A nanobody against an Aureimonas prevent-host-death protein

The starting design is a nanobody of 126 residues that rests against a mostly helical surface of a prevent-host-death protein from Aureimonas, chiefly through its CDR2 and CDR3 loops. All structures and outcomes here come from computed predictions, not from measured affinities.

Target sequence: MFVPKGDEHLTLADCARAKRNCALLIKARGKVPILLEIWEDIKAFERQLMNNDNLDLEVEMALRGAA

Starting nanobody: QVQLQESGGGLVQAGGSLTLSCAVSGLESDNYVGGWFRQAPGKEREFVAAILVLLEQTYYTDSVKGRFTISRDNAKNTVFLQMNSLKPEDTAVYYCAALAKIPFGAFIRAENYDYWGQGTQVTVSS

Modelled complex:
């Protein structure tokens, strides 16, 4: 699991920008293996960011419930 | 054999500018990440900036956004870090690094980089 330090983190907006540029290259050069690998890497990282956000929300809800 | 050679470090007054260069040799494709890290005495090596060469996208740590610009000269396979509005807290040894595979997100952590330069000292005086 990737957990960046403090203000050294990537966001969902960073993922969206990378996906857009990767998609442009796939359209221009075709479905070559390296571009498809990069596409899947961006999506995998995006899923990890979403899962971490969900966990943070779940932890906060549990802490409020304990009150 | 991949080699990275940094240049451009030195002593500069606060508010000044420097351009660091990193000559990259031995990488045969544009499918790599060029990164800059820095290390001040007693601290861990920290991420400064990265350029995903194939995607032509750049990323910066928050403390340098708007002041530093990473770029690459495609013809010479040289990665640059333009540093403007320098502050004393920017004082560090700056390292160029290269990551030959592009797992997205891996480029902000130093331990994921395959190749490193020897470092160049940047000292910002007040």
């Amino acid at each position: 699991m990737f957990v960046p330090k403090g203000d050294e983190h990537l966001t969902l907006a960073d993922c969206a920008r990378a996906k857009r540029n990767c998609a442009l290259l796939i359209k221009a050069r075709g479905k070559v293996p390296i571009l498809l690998e990069i596409w899947e890497d961006i999506k995998a990282f995006e899923r990890q960011l979403m899962n971490n956000d969900n966990l943070d929300l779940e932890v906060e809800m549990a802490l409020r419930g304990a009150a | 054999q991949v080699q990275l050679q940094e240049s451009g470090g030195g002593l500069v007054q606060a508010g000044g500018s420097l351009t660091l260069s990193c000559a990259v040799s031995g990488l045969e494709s544009d499918n790599y990440v060029g990164g800059w890290f820095r290390q001040a005495p007693g601290k861990e090596r920290e991420f400064v900036a990265a350029i995903l060469v194939l995607l032509e996208q750049t990323y910066y740590t928050d403390s340098v956004k708007g002041r530093f610009t990473i770029s690459r000269d495609n013809a010479k396979n040289t990665v640059f870090l333009q540093m403007n509005s320098l502050k004393p807290e920017d004082t560090a040894v700056y390292y160029c690094a290269a990551l030959a595979k592009i797992p997205f997100g891996a480029f902000i952590r130093a331990e994921n980089y395959d190749y490193w330069g020897q470092g160049t000292q940047v000292t910002v005086s007040s």

Residues are numbered sequentially along each chain, not by an antibody scheme. In CDR2, the binder's Leu55, Gln57 and Tyr59 follow the target helix that runs through Asp14 to Cys22. In CDR3, Phe104 lies between that helix and the one carrying target Asp41, Ile42 and Phe45, while Phe107 and Ile108 cover target Leu10. Asn31 of CDR1 touches target Ile34, and a few framework residues reach the target's N-terminal stretch. Each variant is made from, and compared with, the best design so far, called the reference.

The first mutation is I108L, in CDR3, where the isoleucine rests on target Leu10. The binder bearing I108L is predicted to stick to the target about as well as the reference. Leucine keeps that contact and adds target His9, and the binder's Phe104 gains a backbone hydrogen bond to target Asp41. Either isomer seems able to cover this spot. As with every tie, the reference stays unchanged.

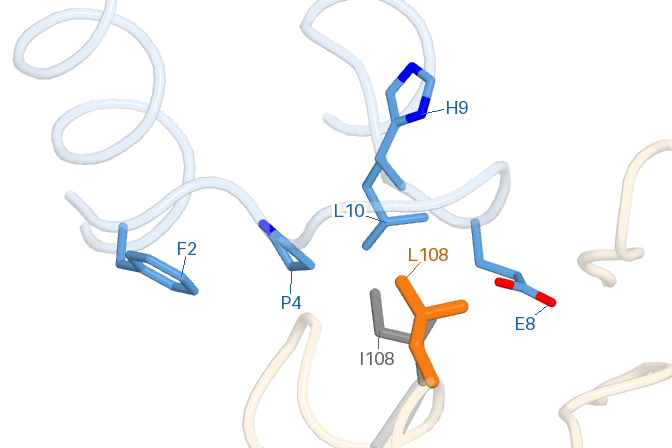
I108L near target Glu8, His9 and Leu10, with the old side chain in gray, the new one in orange and target residues in blue. Only one of the repeated predictions is pictured each time, with dashes for its possible hydrogen bonds; a bond that most other predictions lack is treated as absent in the text.

G105S gives a side chain to a CDR3 glycine that only grazes target Leu10 and Phe45. The variant is predicted to associate about as readily as the reference. Serine settles against Phe45, and the Phe104 backbone bond appears again. There seems to be room for a small group, but little reward for it.

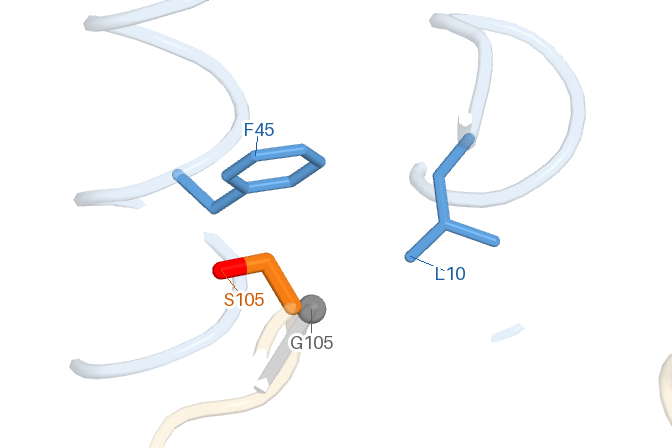
G105S beside target Leu10 and Phe45.

F104W enlarges the CDR3 ring that contacts target Cys15, Ala18, Asp41, Ile42 and Phe45. In predicted binding, this variant roughly matches the reference. Tryptophan keeps those partners and also reaches target Leu10 and Asp14, so touching more of the target does not by itself improve a design.

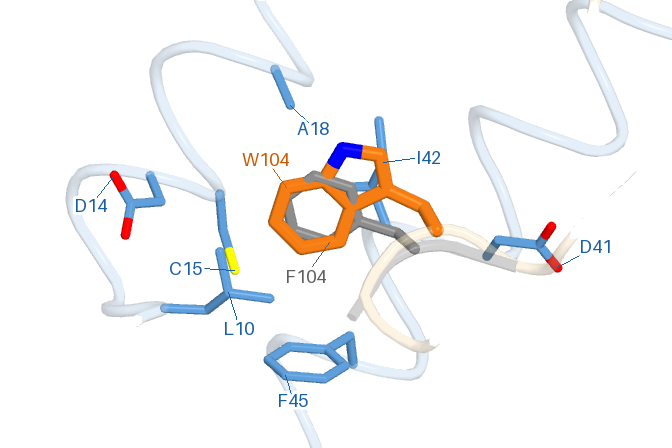
F104W among target Cys15, Ala18, Asp41, Ile42 and Phe45.

I102K puts a positive charge on a CDR3 residue that lightly brushes target Ile38 and Asp41. The mutation is predicted to have little effect on binding. Lysine stays at the fringe of Asp41 and forms no salt bridge, which may be why the opposite charges bring no gain.

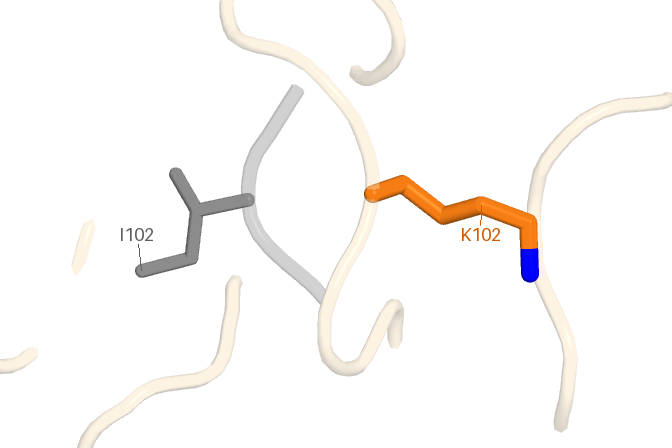
I102K, with the old binder laid onto the new pose and no target residue near enough to draw.

Q57E acts in CDR2, where the glutamine lies along target Arg17, Ala18 and Asn21 and hydrogen bonds to the backbone of the first two. This binder is expected to hold the target about as well as the reference. Glutamate replaces those bonds with a salt bridge to Arg17 and a hydrogen bond to Asn21, while the binder's Leu55 loses its backbone bond to Asn21. The gains and losses plausibly cancel.

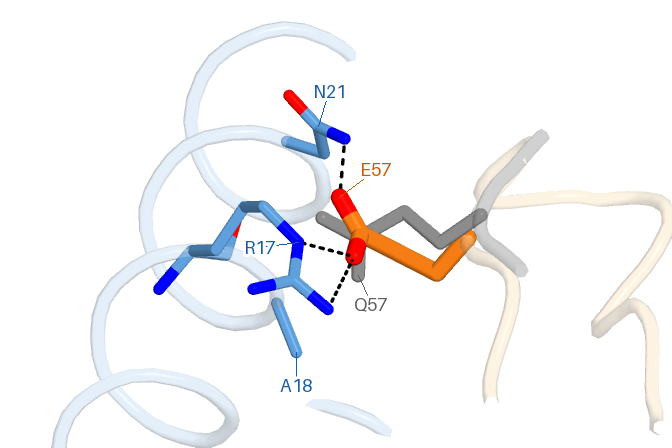
Q57E alongside target Arg17, Ala18 and Asn21.

F104R places arginine where the phenylalanine meets target Cys15, Ala18, Ile42 and Phe45, next to Asp41. The variant is predicted to associate less readily than the reference and is dropped. Its placement on the target is too uncertain to read contacts from. A likely explanation is that a charged group is costly to bury in this mostly nonpolar pocket, even with an aspartate nearby.

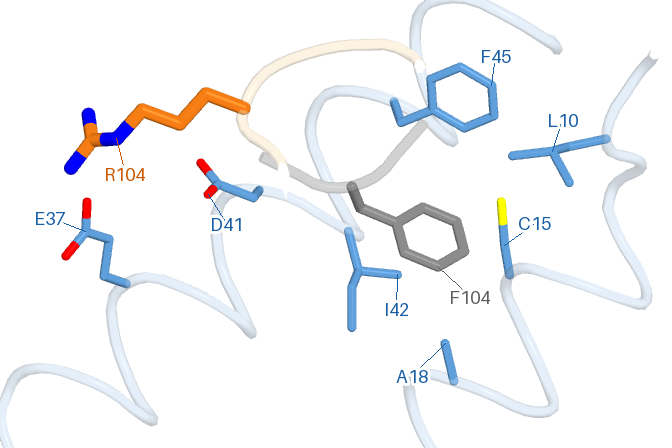
F104R laid onto the earlier design's pose, near target Cys15, Ala18, Asp41, Ile42 and Phe45.

I102P swaps the CDR3 isoleucine that skims target Ile38 and Asp41 for a residue that restricts the backbone. Its computed standing is about level with the reference. Proline has only a faint contact with Asp41, and the binder's Tyr59 gains a hydrogen bond to the backbone of target Asp14. Since lysine is also tolerated, this side chain probably carries little of the interface.

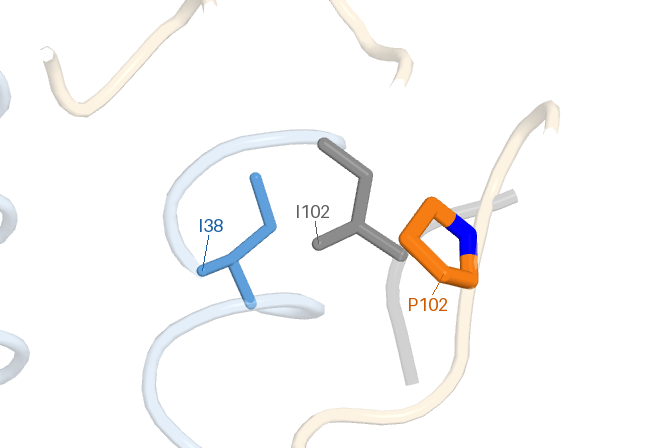
I102P near target Ile38.

Y59N removes the CDR2 ring that lies on target Leu10 and Asp14. The mutation leaves predicted binding about the same. Asparagine hydrogen bonds to Asp14, and the binder's Gln57 picks up a bond to that residue's backbone. These polar contacts may make up for the lost packing.

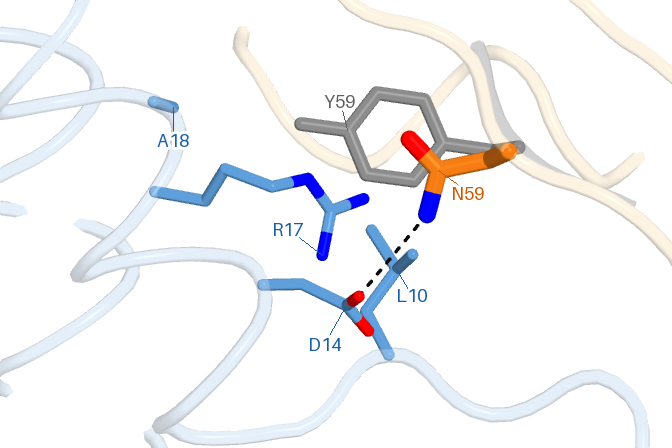
Y59N with target Leu10, Asp14, Arg17 and Ala18.

Q57T shortens the CDR2 side chain that spans target Arg17, Ala18 and Asn21 and bonds to their helix backbone. The binder bearing Q57T is predicted to stick better than the reference, and it becomes the new reference. Threonine keeps the contact with Arg17, while the binder's Tyr59 now leans on Arg17 too and bonds to the backbone of target Asp14. Glutamine and glutamate are similar in length and fare alike, so a shorter residue may let CDR2 seat better against the helix.

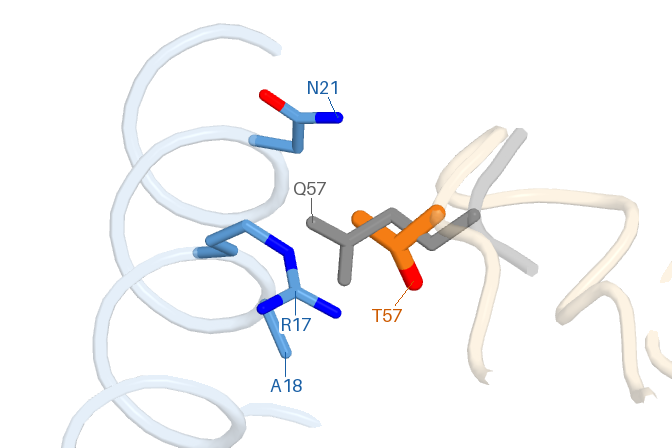
Q57T next to target Arg17, Ala18 and Asn21.

N31L, made on the Q57T design, turns the CDR1 asparagine that touches target Ile34 into a hydrophobic residue. The variant is predicted to associate less readily than the reference and is set aside. Leucine finds no lasting partner, and the binder's Leu55 loses contact with target Ala18. Leucine beside isoleucine sounds favorable, but it can only help if the loop holds it there.

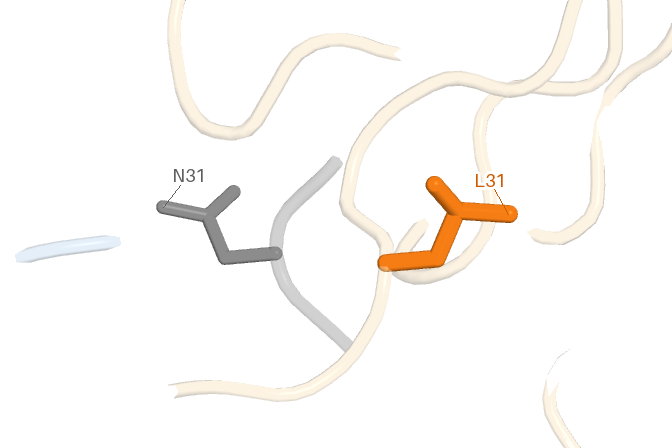
N31L, with the old binder laid onto the new pose and no target residue within drawing range.

K101R changes a CDR3 lysine that only just reaches target Glu37. In predicted binding it outperforms the reference, so it is carried forward with Q57T. Arginine forms salt bridges with target Glu37 and Asp41, probably because its broad guanidinium group can engage both acids. Elsewhere, the binder's Leu54 gains target Leu25, and its Glu46 no longer sits close to the like charge of target Glu8. The Asn31 contact and Tyr59's bond to the target backbone are lost.

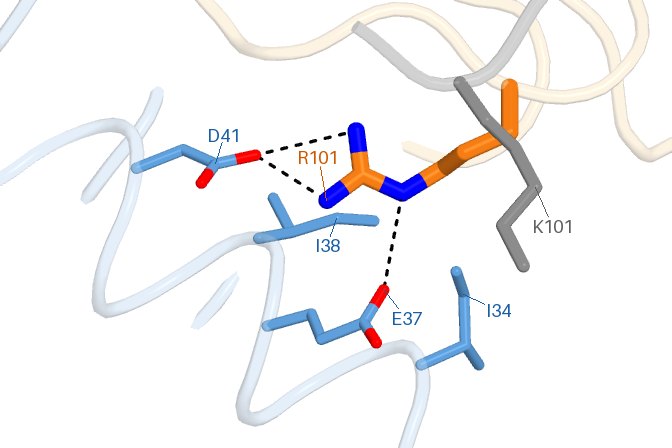
K101R near target Ile34, Glu37, Ile38 and Asp41.

L55I moves a branch point in the CDR2 leucine, which now contacts target Ala18, Asn21, Cys22 and Ile38 and bonds to Asn21 through its backbone. The mutation is predicted to weaken binding and is not kept. Isoleucine retains the bond but trades packing on Asn21 for target Leu25, which the binder's Leu54 gives up. Arg101 of the binder also loses its bridge to target Glu37. Although some new contacts appear, branching close to the backbone seems to fit this site less well.

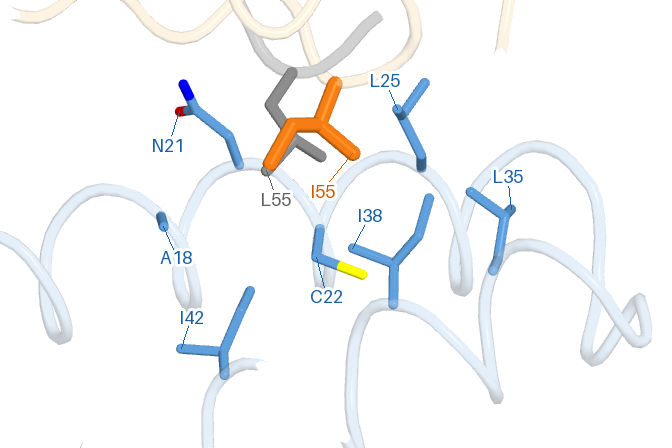
L55I among target Ala18, Asn21, Cys22, Leu25 and Ile38.

F104M puts a flexible chain in place of the CDR3 ring lying against target Cys15, Ala18, Asp41, Ile42 and Phe45. This binder is predicted to stick better than the reference, and F104M joins Q57T and K101R. Methionine keeps the four nonpolar partners and meets Asp41 through a backbone hydrogen bond. The binder's Thr57 bonds to target Asn21 and Asn31 returns to target Ile34, though Arg101 loses its Glu37 bridge. The backbone bond has already appeared in variants that merely tie, so a likelier cause is that methionine adapts to the pocket better than a rigid ring.

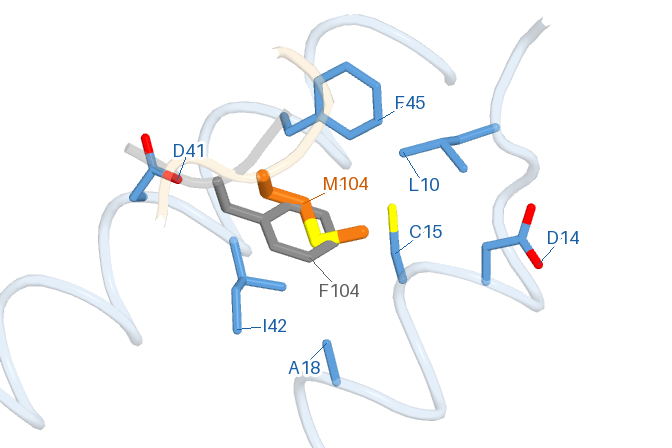
F104M among target Cys15, Ala18, Asp41, Ile42 and Phe45.

Y59W enlarges the CDR2 tyrosine, which in this reference lies on target Asp14 and Arg17 and bonds to the Asp14 backbone. The variant is predicted to associate far less readily and is discarded. Tryptophan touches target Leu10 and Asp14 but loses the bond and Arg17. In the binder's CDR3, Ile108 comes off target His9 and Leu10, and Met104 off Ala18. Given that the small asparagine is tolerated in an earlier background, the trouble is probably bulk that crowds CDR3, along with the missing bond.

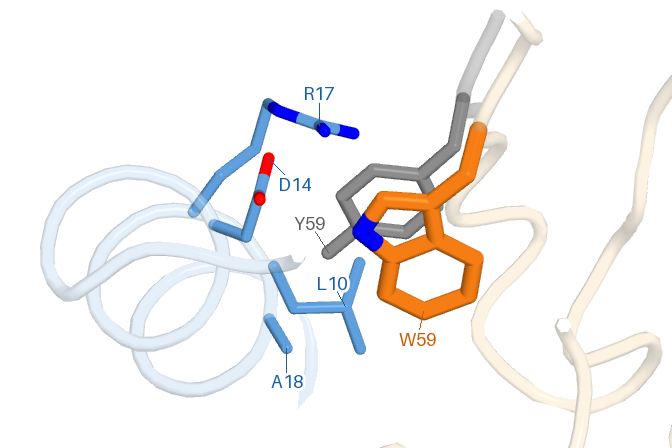
Y59W with target Leu10, Asp14, Arg17 and Ala18.

L55I is now tried with Met104 present, where the leucine contacts target Ala18, Cys22 and Ile38 and keeps its backbone bond to Asn21. Its predicted binding falls far below the reference, so leucine stays. Isoleucine preserves these contacts and again takes target Leu25 from the binder's Leu54. Such modest contact changes do not explain the size of the drop, but two backgrounds now point to a preference for leucine's shape.

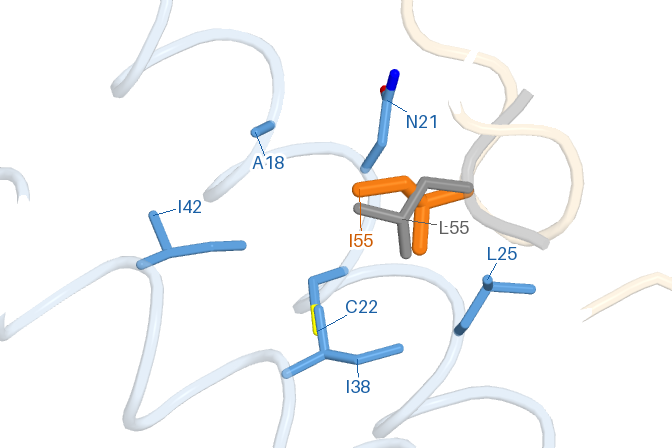
L55I in the Met104 background, near target Ala18, Asn21, Cys22, Leu25 and Ile38.

I108L also returns, with the CDR3 isoleucine now covering target Glu8, His9 and Leu10. The mutation has little effect on predicted binding, and the reference stands. Leucine holds His9 and Leu10 but lets go of Glu8, as does the binder's framework Thr61, which loses a hydrogen bond. Those Glu8 contacts appear dispensable.

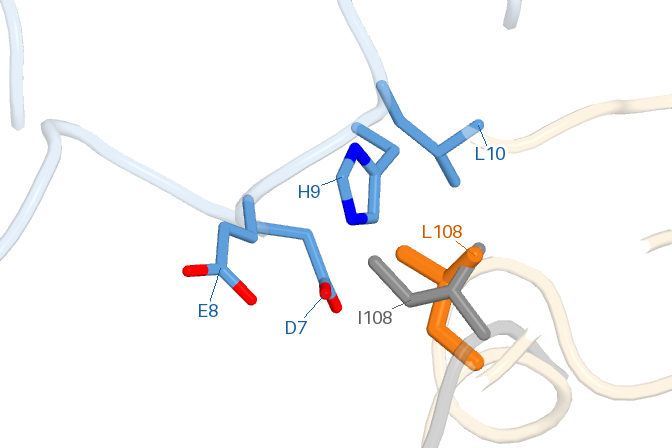
I108L in the Met104 background, beside target Asp7, Glu8, His9 and Leu10.

M104W replaces the methionine that touches target Cys15, Ala18, Ile42 and Phe45 and bonds through its backbone to Asp41. The binder bearing M104W is predicted to stick less well than the reference, so methionine is retained. Tryptophan keeps all of this and adds target Leu10 and Asp14, and the binder's Arg101 regains Glu37. However, in CDR2, Leu55 loses target Ala18, and Thr57 loses Arg17 and its bond to Asn21. The ring may fill the pocket at CDR2's expense. This agrees with tryptophan matching phenylalanine and methionine surpassing it.

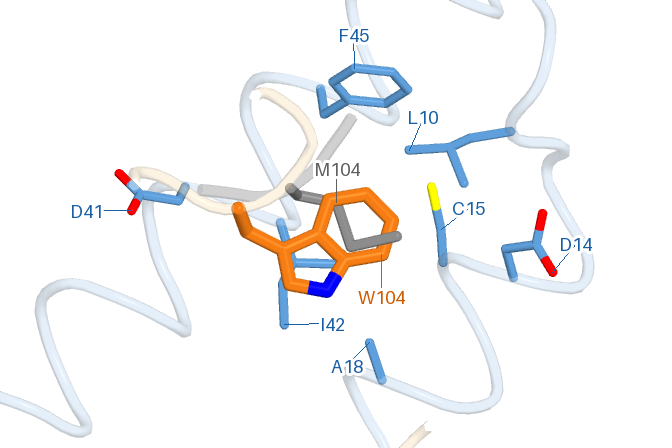
M104W among target Leu10, Asp14, Cys15, Ala18, Asp41, Ile42 and Phe45.

L52A trims a CDR2 leucine that makes only glancing contact with target Ala18. The variant is predicted to associate far less readily than the reference and is dropped. Alanine has no stable target contact. The binder's Leu55 loses Ala18, and Tyr59 loses both Arg17 and its bond to the Asp14 backbone. Leu52 probably supports the neighbors that do the touching.

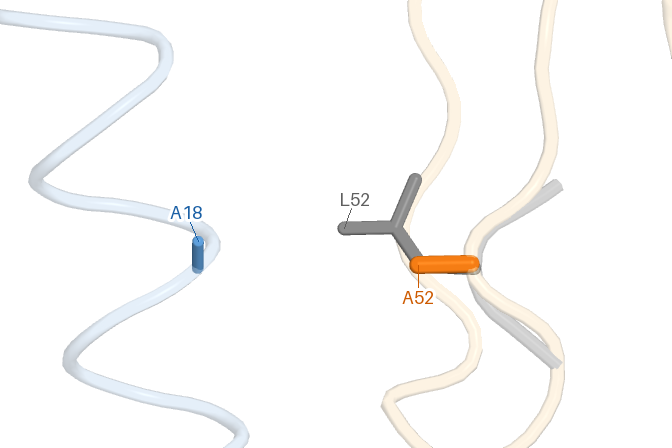
L52A near target Ala18.

L52S puts a small polar residue in place of that same leucine at the edge of target Ala18. In predicted binding it falls far short of the reference, which is kept. Serine makes no persistent contact, and the binder shifts on the target. Its Arg101 moves onto target Ile34 and Ile38, while Leu54 loses Leu35, Leu55 loses Ala18, and Tyr59 again loses its bond. With both small replacements faring badly, leucine's bulk seems to hold CDR2 in position.

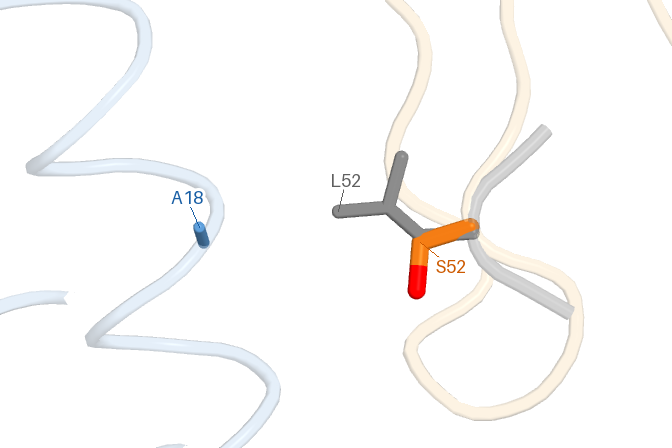
L52S near target Ala18.

The best design overall carries Q57T, K101R and F104M. It is predicted to bind far better than the start, with moderate confidence in the modelled interface.

Final sequence: QVQLQESGGGLVQAGGSLTLSCAVSGLESDNYVGGWFRQAPGKEREFVAAILVLLETTYYTDSVKGRFTISRDNAKNTVFLQMNSLKPEDTAVYYCAALARIPMGAFIRAENYDYWGQGTQVTVSS

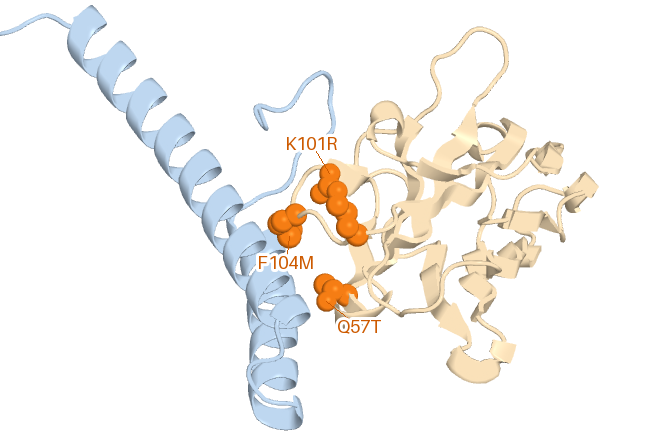
The whole final complex, with the target in pale blue, the binder in pale orange and the side chains that differ from the start as orange spheres.

For this target, the predictions favor an interface carried by CDR2 and binder position 104. At 104 they favor a flexible, nonpolar methionine against target Cys15, Ala18, Ile42 and Phe45, ahead of either aromatic ring, and they disfavor arginine. CDR2 does best with leucine at 55 against target Ala18, Cys22 and Ile38, a supporting leucine at 52, and a short threonine at 57 beside target Arg17 and Asn21. Position 59 suits a residue that can hydrogen bond to target Asp14, such as tyrosine or asparagine.

Arginine is favored over lysine at binder position 101, near the target's acidic Glu37 and Asp41, although its salt bridges are not among the final model's main contacts. Position 108 covers target Leu10 with either isoleucine or leucine, and 102 and 105 tolerate the changes tried without gain. The predictions advise against shrinking Leu52, putting isoleucine at 55, adding tryptophan's bulk at 59 or placing leucine at 31. Throughout, they favor side chains that let both loops stay seated over those that simply touch more of the target.